Mutating a minibinder against a Spirosoma response regulator receiver protein

The target is a response regulator receiver protein from Spirosoma, possibly just one domain of it: MSKATTRQKRKSNRLPILVIEDNADQWLIIRAVLNQCFPEVEPTWLNHTMQVRSYVDAQMRDNAKLPLLILMDLYLPTRSEGLDLLEFIKTHPTYRKMPVVVLSSSAAHEDMELAYGFSIASYIIKPGSFHDWLNCFYTFRRYWWDTVSLPLRYEA

The starting design is an 89-residue minibinder: SEEEERIAKLKKEFAEALERAKNLSEEEKERILREPARKLLKAMRKSKKYTARDAKVEFIEIVGKQLGLSIGSPQFKLYFDLGFDILEE

The binder meets the site with two helices and the loop between them. On helix 3, R53 and V57 lie against target P99, I60 touches target A121, and E61 forms a salt bridge with target K90. In the loop, I71 pairs its backbone with target strand residue Y123. Helix 4 sets F76, K77 and F80 around target Y143. All structures and binding effects here come from computation, not experiment.

The first trial combines K49Q, A52G and F76L. Binder K49 and A52 only graze target K97 and L150, respectively, while F76 rests on target S122 and Y143. Carrying these mutations, the binder is predicted to be weaker than the starting design. It has no reliable pose, so losing the aromatic ring and loosening a helix with glycine are only candidate explanations.

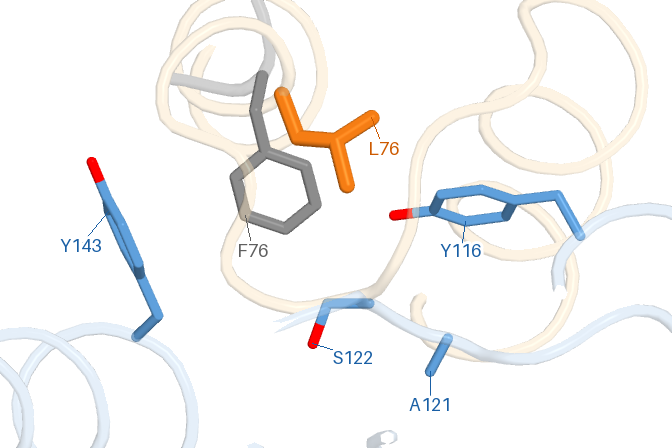
F76L on the earlier pose near target S122 and Y143, with the old side chain gray, the new one orange and target residues blue. Dashes in these pictures mark polar contacts in a single prediction; the discussion ignores those that don't recur across predictions.

Next, K77M replaces a lysine that leans on target Y143. This form is expected to grip the target less tightly than the start, and its placement is uncertain. Methionine keeps a long, flexible chain, so the missing amine may matter.

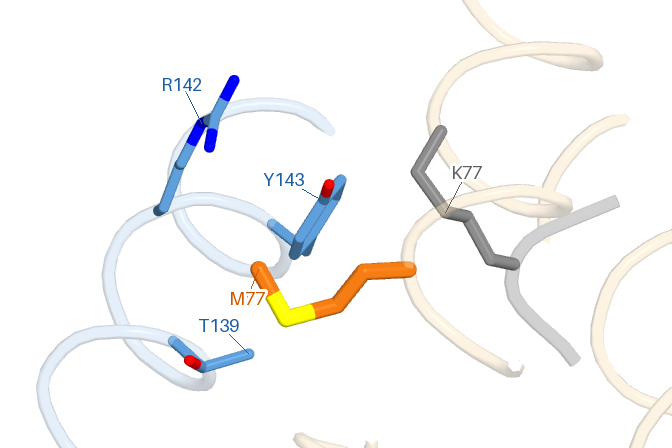
K77M beside target T139, R142 and Y143.

K77Q puts a neutral, polar side chain at the same contact with target Y143. Against the starting design, it lowers predicted affinity. No dependable pose emerges, and polarity alone seems not to replace lysine.

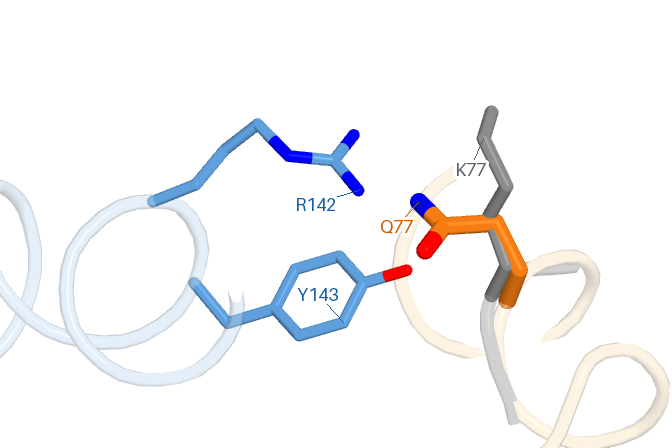
K77Q on the earlier pose, with target R142 and Y143.

D54H changes a helix 3 aspartate that just brushes target K97. The model makes this a weaker binder than the start and cannot place it with confidence. Removing a negative charge near that lysine may be the cost.

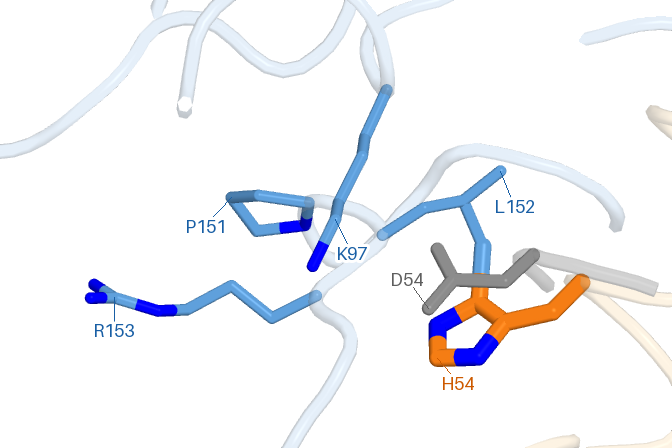
D54H with target K97, P151, L152 and R153.

K77E reverses the charge of the lysine resting on target Y143. This form is computed to hold less tightly than the start, again without a settled pose. All three replacements remove a positive charge, but the contacts do not explain why that should hurt.

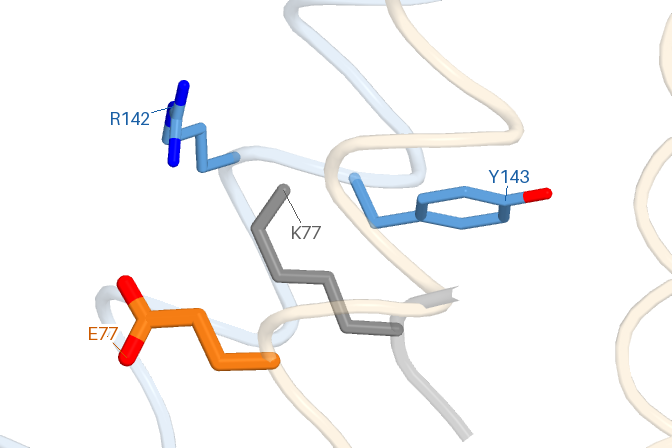
K77E beside target R142 and Y143.

K49Q, I71L and F80R come together. Binder K49 skims target K97, I71 nestles against target I124, F140 and Y143, and F80 covers target Y143 and W144. Modelled affinity falls below that of the start, and the pose is unclear. A charged arginine on an aromatic patch is a plausible culprit, though it is not tested alone.

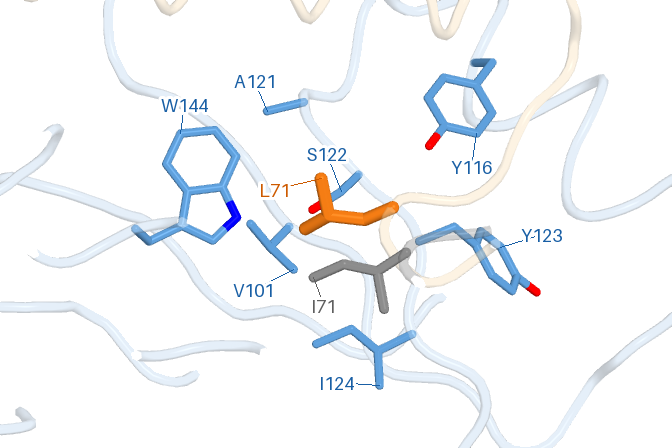
I71L on the earlier pose, near target S122, Y123, I124 and W144.

V57H, F76Y and F84H alter the residues touching target P99, the S122 and Y143 pair, and D146, respectively. With these, the binder is predicted to be weaker than the start. There are no trustworthy new contacts to inspect, but making three nonpolar side chains more polar may disrupt packing.

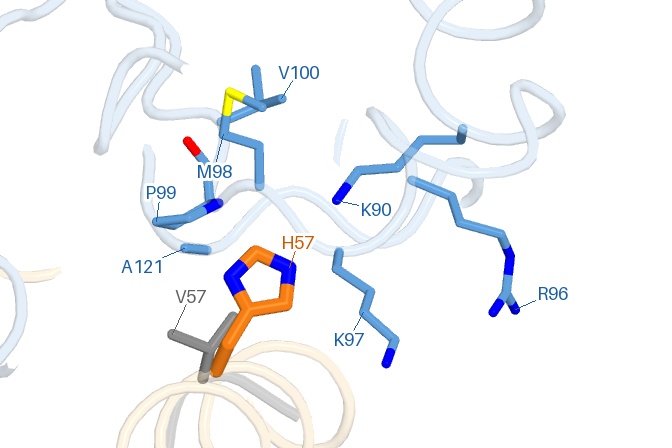
V57H on the earlier pose, near target M98, P99 and A121.

E61K, I71V and F76L change the salt bridge partner of target K90, the loop residue against target I124 and F140, and the ring on target Y143. The computed grip is looser than at the start, with no convincing pose. Charge repulsion and two smaller side chains could each contribute.

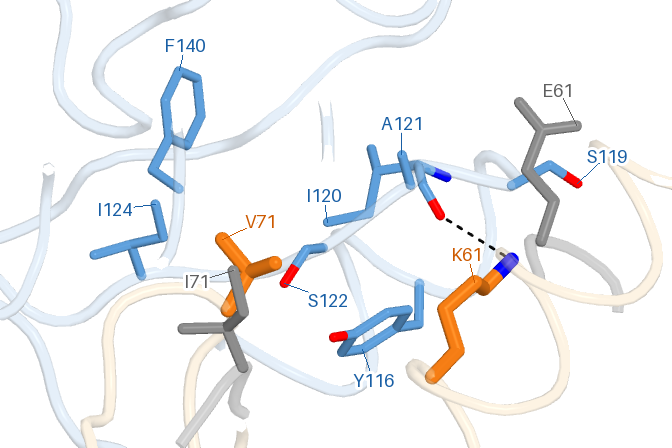
I71V and E61K with target S119, A121, I124 and F140.

The next trial joins S70L, I71L and F84Y. Binder S70 hardly reaches target M112 and Y123, I71 sits against target I124, F140 and Y143, and F84 touches target D146. With the start as baseline, the set raises predicted affinity, and all three mutations carry forward. L70 now lies against target M112, Y123 and I125. L71 keeps the backbone pairing and adds target S122 and T139, while Y84 has no consistent contact. Broader nonpolar packing by the loop is a likely reason, although no single mutation can be credited.

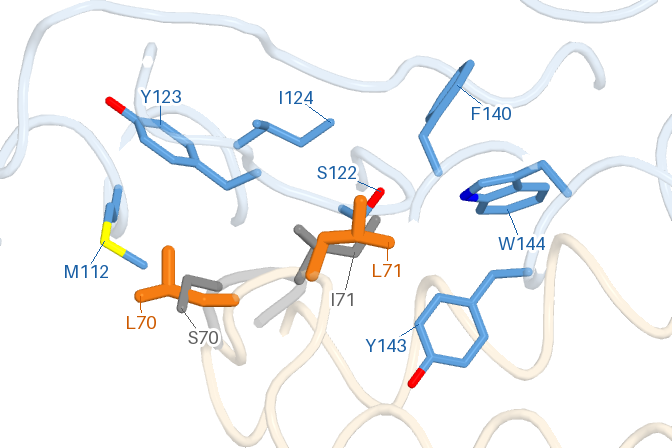
I71L and S70L with target M112, Y123, I124, F140 and Y143.

G68P replaces a binder loop glycine that lightly touches target M112 and Y116. Carrying it, the binder is predicted to be stronger than the best design so far, so it stays. Proline packs against target M112, E113 and Y116, and binder K65 gains contact with target G117 and a hydrogen bond to target S119. The added surface, and perhaps a less flexible loop, could account for this.

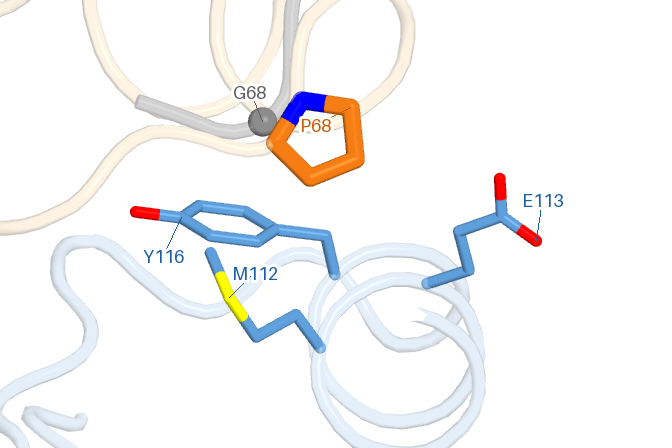
G68P with target M112, E113 and Y116.

K56L changes a helix 3 lysine lying against target T147. This form is modelled to grip far more tightly and becomes the best design so far. Leucine settles on target L150. Binder R53 leaves that residue, packs against target L68 and hydrogen bonds to target T147, which binder F80 now touches too. Removing the lysine may let its neighbors fit better.

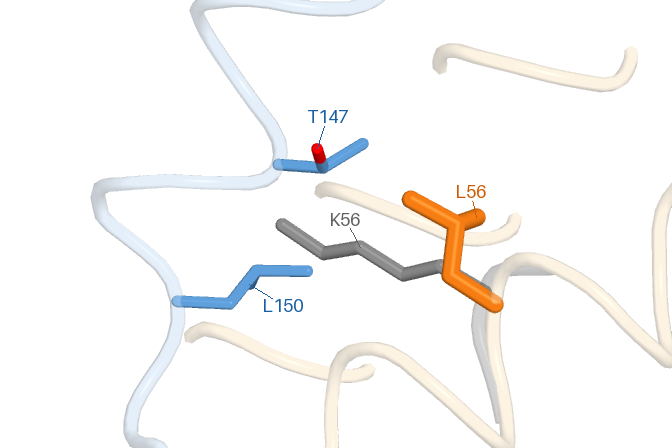
K56L with target T147 and L150.

P68N swaps out the proline that covers target M112, E113 and Y116. Predicted affinity stays about level with the best design so far, which keeps its proline. Asparagine still touches target E113 and Y116, which may be enough. Binder K65 loses its hydrogen bond to target S119 at little apparent cost.

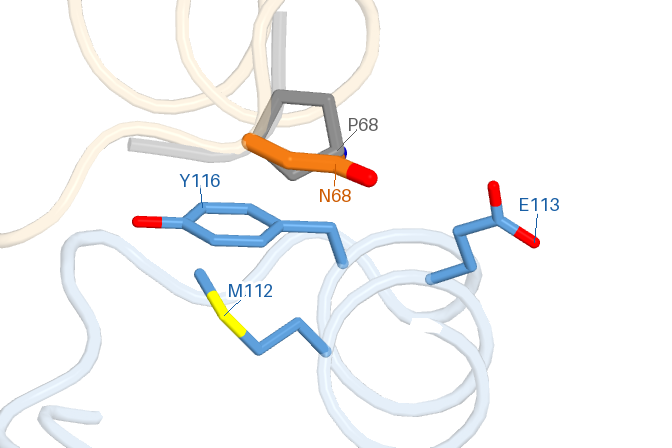
P68N with target M112, E113 and Y116.

L56E puts an acid in place of the leucine on target L150. The binder is expected to be about as strong as the best design so far, and leucine stays. Glutamate also rests on target L150, while the bond from binder K65 to target S119 disappears. The earlier gain here therefore seems to owe more to losing lysine than to adding a hydrophobic residue.

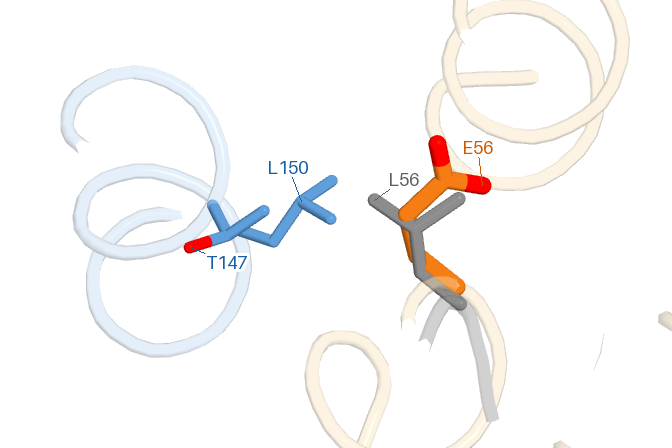
L56E with target T147 and L150.

E61K, F76Y and Y84A follow. Binder E61 pairs with target K90, and F76 lies on target S122 and Y143. Y84 by now touches target D146 and L150 and hydrogen bonds to the backbone of the former. This form is predicted to hold far less tightly than the best design so far and is dropped. K61 bonds to the target R96 backbone and Y76 to target A121 and S122, but A84 scarcely reaches target T147. The salt bridges to target K90 and K97 vanish, binder R53 lets go of target T147, and binder K65 sits near the like charge of target K90. These costs probably outweigh the new hydrogen bonds.

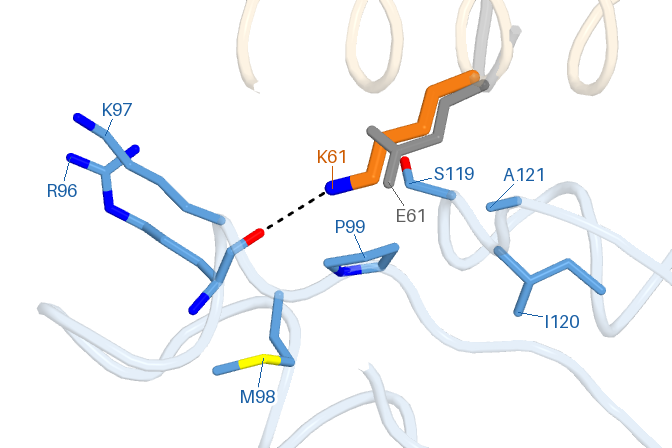
E61K with target R96, K97, S119 and A121.

R45K changes a helix 2 arginine in glancing contact with target Y154 and E155. Computed affinity remains near that of the best design so far, and arginine is retained. Lysine grazes the same residues plus target R153, as might be expected of a conservative swap at the rim.

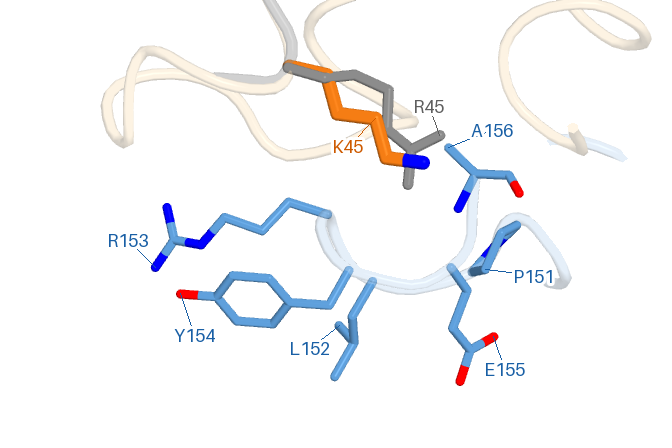
R45K with target R153, Y154 and E155.

P68I replaces the proline against target M112, E113 and Y116 with isoleucine. The binder is predicted to be far weaker than the best design so far and has no reliable pose. Proline and asparagine both suit turns, so a beta-branched side chain may conflict with the loop's shape.

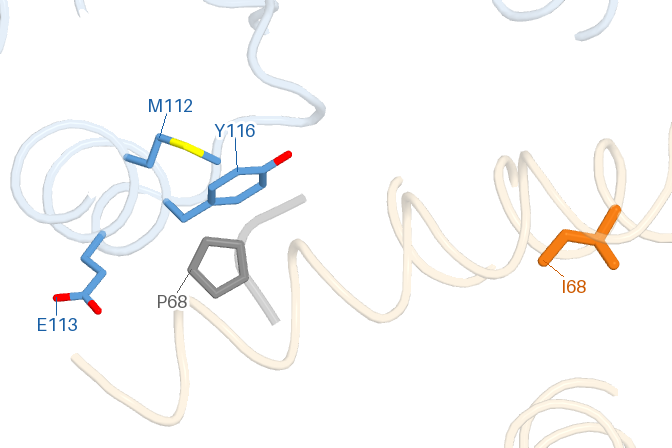
P68I on the earlier pose, with target M112, E113 and Y116.

The best design overall carries K56L, G68P, S70L, I71L and F84Y. It has a confidently modelled interface and is predicted to bind far better than the start: SEEEERIAKLKKEFAEALERAKNLSEEEKERILREPARKLLKAMRKSKKYTARDALVEFIEIVGKQLPLLLGSPQFKLYFDLGYDILEE

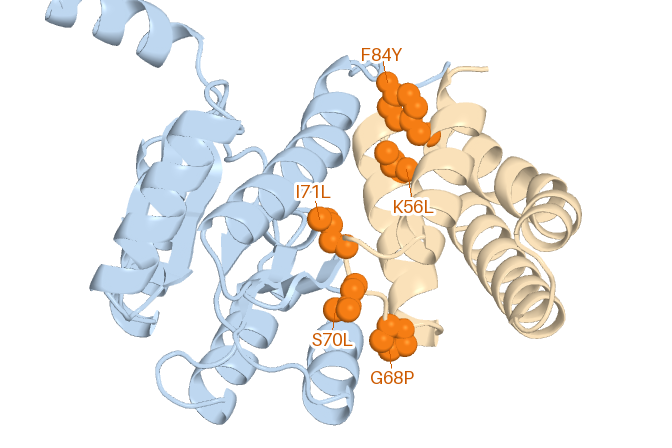
The final complex, with the target pale blue, the binder pale orange and mutated side chains as orange spheres.

For this target, the predictions favor a binder loop that pairs its backbone with target Y123 and fills the surrounding nonpolar surface, as L70 and L71 do. Binder position 68 does best with proline or asparagine and poorly with isoleucine. On helix 3, leucine or glutamate is preferred to lysine at 56. The favored design also keeps R53 bonded to target L68 and T147, nonpolar V57 and I60, and acids at 54 and 61 facing target K97 and K90.

On helix 4, the predictions favor keeping lysine at 77, even though it lies near positively charged target R142, which pairs with binder D81. Phenylalanines at 76 and 80 flank target Y143, and Y84 reaches target D146. Shrinking these rings or making the phenylalanines polar looks best avoided, as does reversing the charge at 61, though that evidence comes only from combined mutations.